# An antibody Fv at a helix-and-strand surface of a bacterial nuclease

A phenylalanine on one helix of the target, a nuclease from a Gammaproteobacteria bacterium, marks the site of this antibody Fv. All structures and binding effects described here are computed predictions, with no laboratory test behind them.

Target sequence: MLAKSIYKIEAVKNIYSGDDLILLLDLGHDGLYRLTRCRLVGVDAPSTFNNDNEEAINLKNFVSKALNSSSDAYVEVSSYLNNSWLVTLYTKDKETQAYISLNQVLINNGYVFNKRPR

Starting Fv: VH: QVQLVQSGGEVKKPGASVKVSCKASGYDILFYYLSWVRQAPGQGLEWMGWIYPGLRKTNYEQKFQGRVTMTTDTSTGTAYMELRSLTSDDTAVYYCARSLYGANPGGDIGGMDVWGQGTTVTVSS VL: DIQLTQSPDSLAVSLGERATINCKSSQSLYDSTFGKDALAWYQQKPGQPPKLLIYWASTRYSGVPDRFSGSGSGTDFTLTISSLQAEDVAVYYCQQDLSNPWTFGGGTKVDIK

Predicted structure:
């Protein structure tokens, strides 16, 4: 997998938090898919552990809705780690047909490791 | 097809509040910034702030901090801007405008591409 | 805060001639992540909301005539109308969305000479 790093998202299997997901990725060979734990590079999402963090749950739901509303979604892999892939998640806006980095949307809205005002 | 339709003009007295609505149609408001921009008679454009409804985030220009509240009703696709403690300096046309990306744009399309028709707010004694 | 200064405040140009509007930013508008300048241009006619013309300093918005072009980088930007038409009489604004608060230039009124 060294040469290329862009994969279509075939299905969303689980979303643990705004930056931690399990995705079924299309490897580009008909019928060849990979169930992959993905972490959003550059994004620091609050934990949904114990289900008592409303902001964390809202962010998780936003990511889920963005993926479900997109006509086309894919990942670009930055790092292939043992337990997860570090990815940039792209969705396609239905109206404008523009591809959107969901990572950048979250970063622009303050979900970063170094939370400076924008 | 995509449009923003604002509530009608209002006349207010100093000290009152105004709440302007902006109904979106033809797109999903959760995925766009919505800015409020005002224009006093004969003056330029003044950005008041934005709301990102999908993440429940707002950013207000410092001049309006404490006086403005921007909200959305996602079930109806309607945004609201409430401005409190009005003075004659708040007499202006108030616009809502969407953009796909905000500060540090992350995509191919920038700028405020769809604007509401404007709402005239007149503050007089 | 990033301040945008437009020049001139007003300008009169003969029909069919070139109109040039400048916008100067107090700080660079270059977004190193995207490799573009976060500067937009709007046209506003009396009684109407602004209309987007240019974004990313030089990208024409859909449906905007070819006679409108944006150029410049960093702190110095230009909107050019290559052949002024009667319907181009308006006030033009530059705007940055690199950082909060978002800011507009003061506007440039374009008239026919």

Numbering is sequential along each chain. Binder residues are prefixed VH or VL, and unprefixed residues belong to the target. Each variant is built on, and compared with, the best design so far, called the incumbent.

## The VH loops around the F62 helix

The first variant combines VH R56G and VH L100G, and is predicted to lose heavily on affinity. In the starting design, VH R56 forms a salt bridge with E54 and a hydrogen bond to N58, while VH L100 rests against I100. Glycine removes both side chains and adds flexibility. The variant cannot be placed reliably on the target, and the two effects cannot be separated.

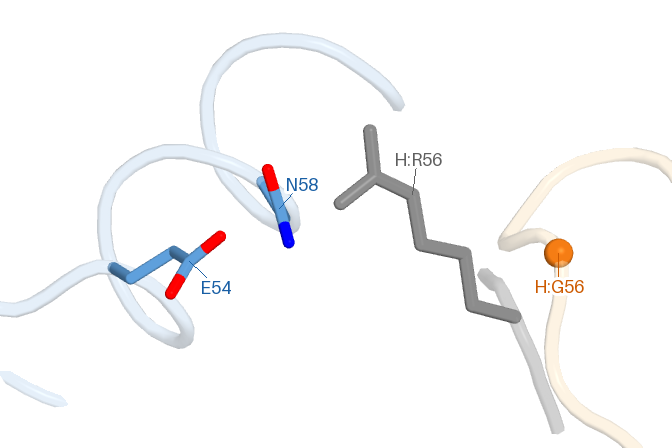
VH R56G beside E54 and N58, with the old side chain gray, the new one orange and target residues blue. Dashes in these pictures mark polar contacts in a single prediction; the text goes by what most predictions agree on, which may be fewer bonds.

Together, VH Y32F, VH G54A and VH N59I may render the binder far less potent. Phenylalanine lacks the hydroxyl with which VH Y32 can hydrogen-bond to D93, and alanine adds a methyl where VH G54 grazes N58 and F62. VH N59 has no lasting contact to lose. No dependable bound structure emerges, so the cause remains open.

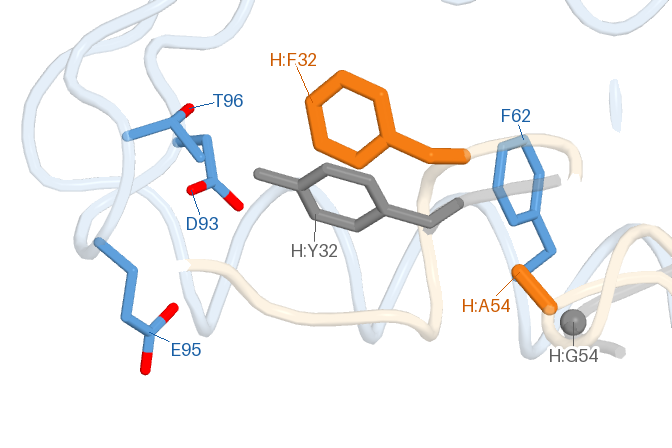
VH Y32F and VH G54A with F62, D93, E95 and T96.

VH F31M with VH G106L makes the predicted interaction much weaker. VH F31 lies along the helix against F62, K65, A66 and S69, a surface that a flexible methionine may cover less well than a ring. Leucine could also distort CDR-H3, although VH G106 makes no stable contact at this stage. The bound arrangement is too uncertain to test either explanation.

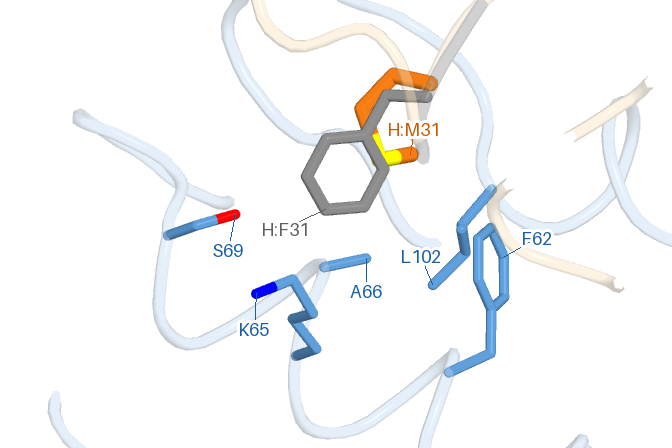
VH F31M among F62, K65, A66 and S69.

Once VH Y52F and VH Y101I are introduced, the Fv is expected to bind about as tightly as before. VH F52 keeps the contacts with F62 and V105 and adds N109, suggesting that the ring matters more than the hydroxyl. VH I101 reaches I100, but VH L100 loses that contact and VH I109 leaves T96. The starting design remains the incumbent.

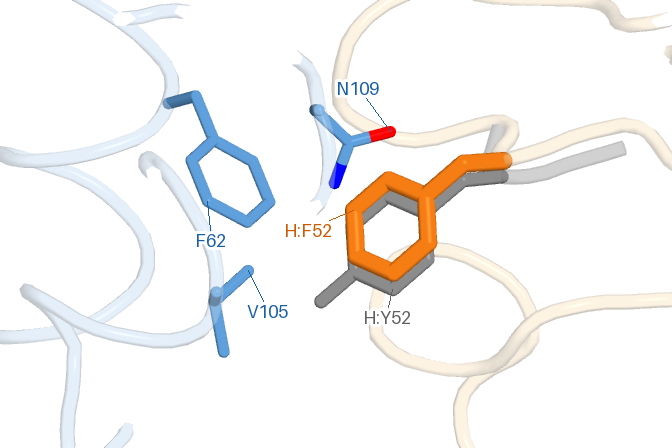
VH Y52F beside F62, V105 and N109.

Engineered into the incumbent, VH L30E tightens predicted binding. Leucine merely lies against K65, whereas glutamate keeps that contact and adds a salt bridge, the likely source of the gain. Elsewhere, VH Y101 comes to touch R118. The substitution is carried forward.

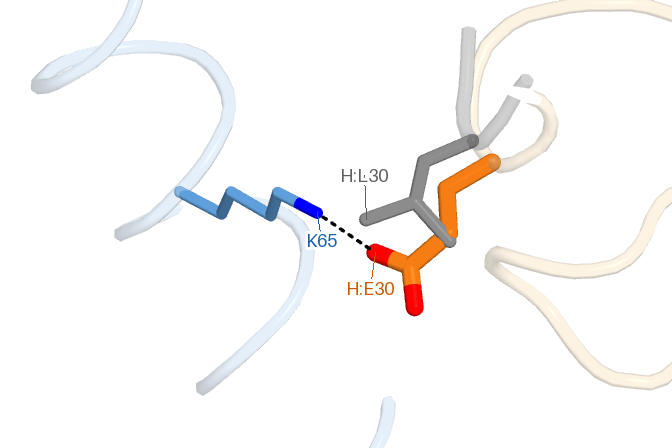
VH L30E next to K65.

## The CDR3 loops and their surroundings

Against the new incumbent, the VH A103N variant roughly ties on predicted affinity. VH A103 only brushes I100 and S101, while VH N103 makes a backbone-to-backbone hydrogen bond with S101. The contact between VH Y101 and R118 disappears, perhaps offsetting this. The substitution is not retained.

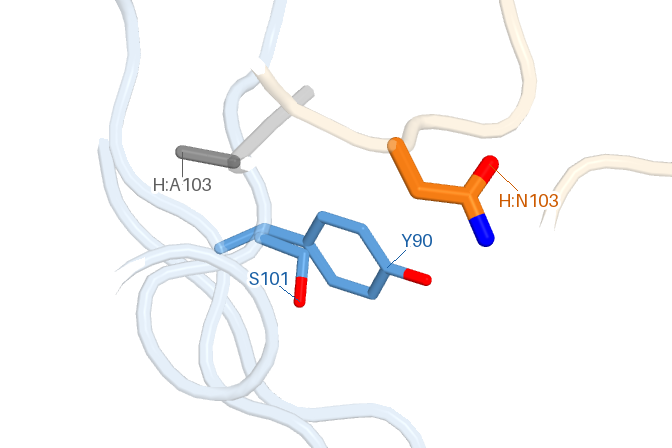
VH A103N near Y90 and S101, with the old binder superimposed on the new pose.

VH Y101H, VH P105S and VL L98Y may together render the binder more potent. The contacts do not explain why: VH H101 and VL Y98 give up their predecessors' interactions with R118, as does the unchanged VL N100, and VH S105 only skims Q104 and N108. Replacing proline might let CDR-H3 settle differently, but no substitution is isolated. All three enter the incumbent.

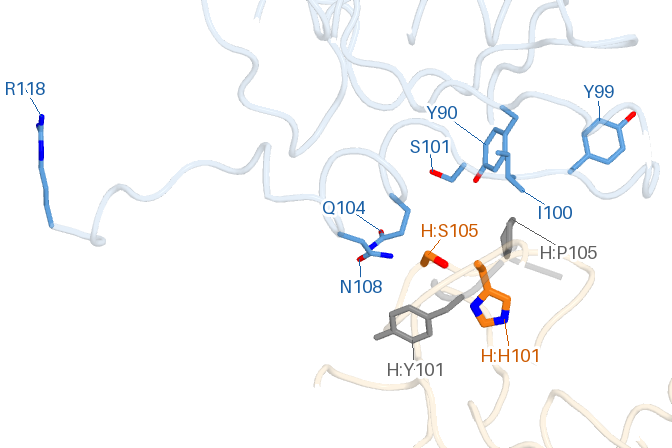
VH Y101H and VH P105S with Y99, I100, S101, Q104, N108 and R118.

Pairing VH R56G with VH A103N makes the modelled interaction stronger. VH G56 gives up the arginine's hydrogen bond to N58, and the salt bridge from VH D28 to K65 also goes. VH N103 keeps the backbone hydrogen bond to N108 that alanine makes in the incumbent, and adds another to Q104. VH D108 now pairs backbone to backbone with Y99, and VH Y27 reaches E95.

Closer engagement of the target strand plausibly outweighs the losses, though neither substitution can be credited alone. Both are kept. Since VH R56 is dispensable here, suspicion for the first variant's loss shifts toward VH L100G, although the backgrounds differ.

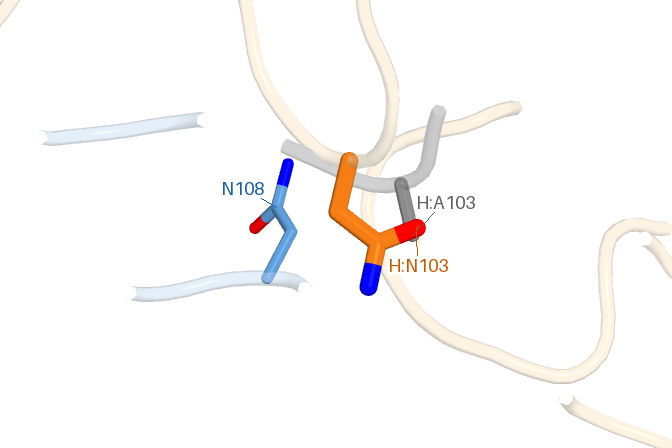
VH A103N beside N108.

## The contacts at K65 and Q104

With VH E30D introduced, the Fv is predicted to be neither appreciably tighter nor weaker. The shorter aspartate still forms a salt bridge with K65, and VH D28 regains its own. Charge appears to matter more than length here. The incumbent keeps VH E30.

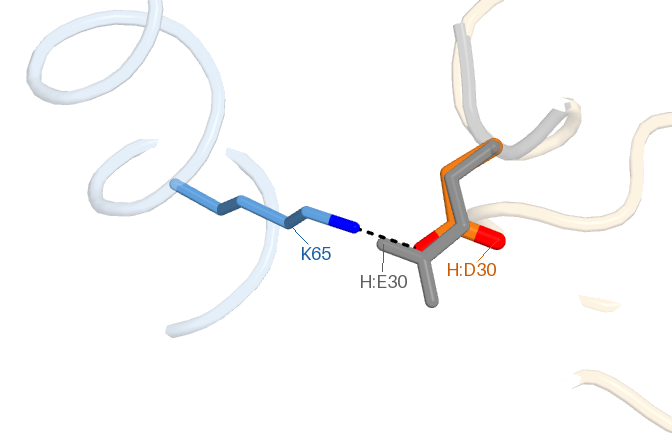
VH E30D next to K65.

Placed in the incumbent, VL F34S largely preserves computed binding. The phenylalanine leans on Q104, whereas serine makes no persistent contact, so this CDR-L1 interaction seems to contribute little. The incumbent is unchanged.

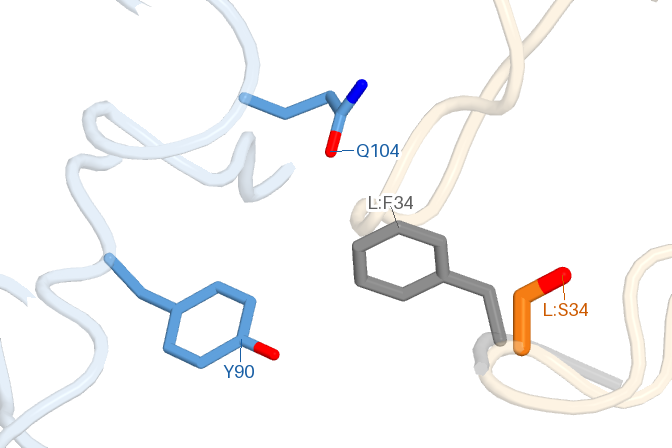
VL F34S near Y90 and Q104.

## The Y99 strand and the E95 loop

The variant carrying VH G106N and VH G107R loses heavily on predicted affinity. In the incumbent, VH G106 pairs backbone to backbone with S101 and VH G107 lightly touches Y99 and I100. VH N106 loses the S101 bond. VH R107 makes a backbone bond with Y99, but VH D108 loses its hold there and VH Y27 leaves E95. One or both glycines may permit a loop shape that larger residues disfavor.

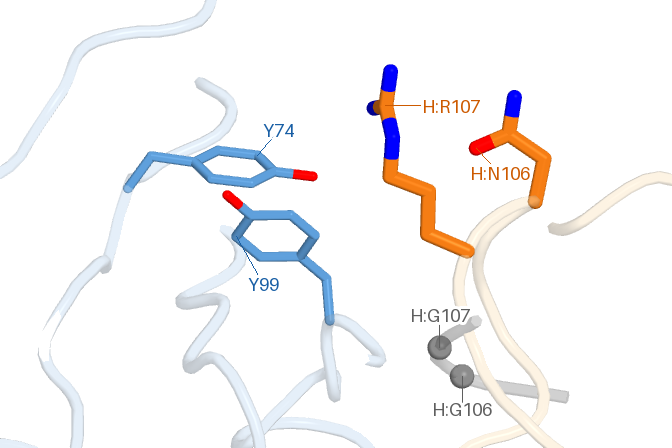
VH G107R and VH G106N near Y74 and Y99, with the old binder superimposed on the new pose.

VH L100R with VH N103S may leave the binder far less potent. VH L100 fits against D93 and I100, whereas the arginine scarcely reaches T96. VH S103 lacks the backbone bonds to Q104 and N108 and only grazes A98 and Y99. E95 loses its contacts with VH V2 and VH Y27 and lies near the like-charged VH D113, suggesting an unfavorable shift of the interface.

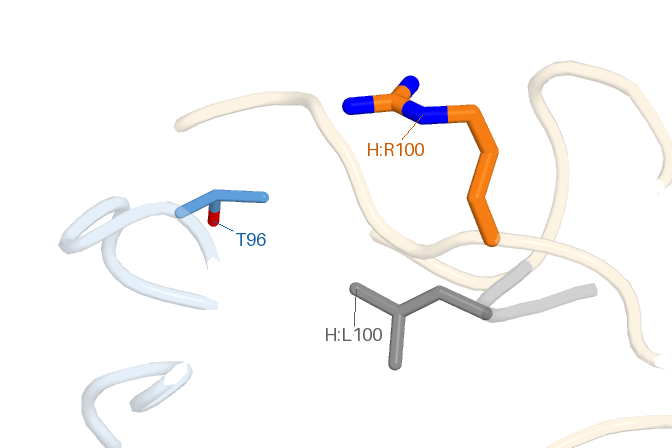
VH L100R near T96, with the old binder superimposed on the new pose.

Relative to the incumbent, VH K57F, VH L100P and VH H101F make the predicted interaction much weaker. VH K57 forms a salt bridge with E55, which phenylalanine cannot do, and lies against N109 and Y111. VH L100 and VH H101 both touch I100 in this incumbent, and proline would constrain their backbone. No credible complex is obtained, so the loss cannot be apportioned.

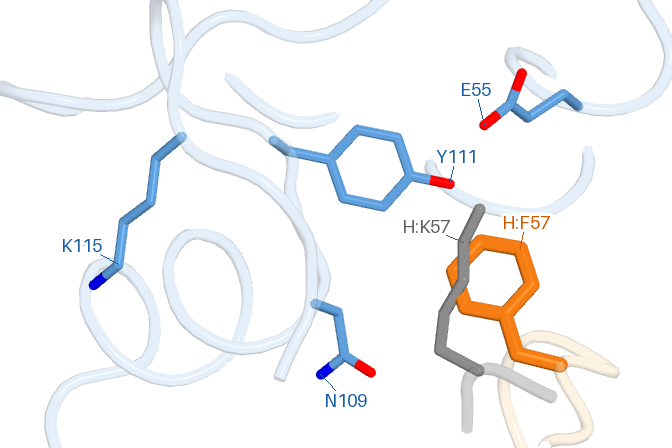
VH K57F with E55, N109, Y111 and K115.

Once VH L100R is introduced alone, the Fv becomes a weaker binder in the prediction. Arginine gains a salt bridge with D93 but abandons I100. Again VH V2 and VH Y27 leave E95, VH D113 approaches it, and VH F31 loses S69. A compact hydrophobic side chain seems to seat this region better, despite the nearby acid. The larger loss with VH N103S suggests that the serine carries its own cost.

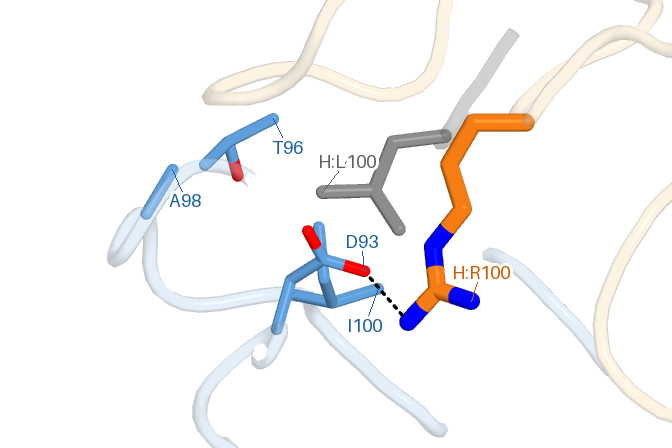
VH L100R among D93, T96, A98 and I100.

Engineered into the incumbent, VH Y27H leaves predicted binding about the same. Histidine lies against E95 as tyrosine does, so either ring appears to serve. A new hydrogen bond from VH Y33 to N108 brings no evident gain, and the substitution is not adopted.

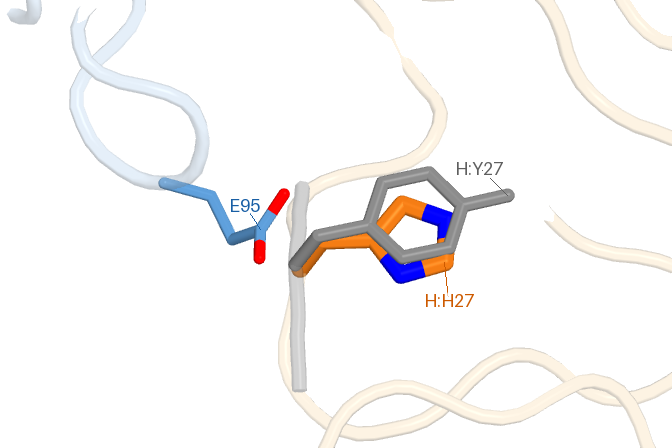
VH Y27H beside E95.

## The assembled interface

The best design carries VH L30E, VH R56G, VH Y101H, VH A103N, VH P105S and VL L98Y. It is predicted to bind far better than the starting Fv, and its interface is modelled with confidence.

Final Fv: VH: QVQLVQSGGEVKKPGASVKVSCKASGYDIEFYYLSWVRQAPGQGLEWMGWIYPGLGKTNYEQKFQGRVTMTTDTSTGTAYMELRSLTSDDTAVYYCARSLHGNNSGGDIGGMDVWGQGTTVTVSS VL: DIQLTQSPDSLAVSLGERATINCKSSQSLYDSTFGKDALAWYQQKPGQPPKLLIYWASTRYSGVPDRFSGSGSGTDFTLTISSLQAEDVAVYYCQQDYSNPWTFGGGTKVDIK

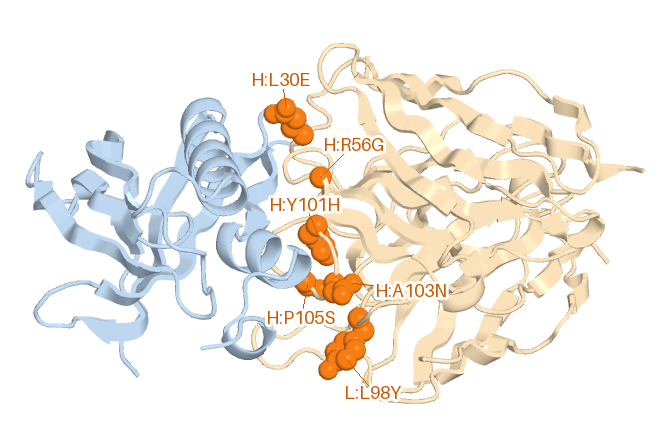
The final complex, with the target pale blue, the binder pale orange and side chains that differ from the start as orange spheres.

On the helical side, the predictions favor aromatic and hydrophobic cover for F62 from VH F31, VH Y52 and VH L55, with an acid at VH position 30 facing K65. VH K57 pairs with E55, VH R98 with E95, and VH Y32 and VH Y33 hydrogen-bond to D93 and N109, respectively. None of these last four is tested alone.

On the strand side, they favor leucine at VH position 100 against I100, and a CDR-H3 whose backbone bonds to Y99, S101, Q104 and N108, with VH N103, VH G106 and VH G107 in place. VH positions 27 and 52 accept another ring, and VL F34 appears expendable. The predictions argue against enlarging both of those CDR-H3 glycines, and against trading the hydrophobic contact at I100 for a salt bridge with D93.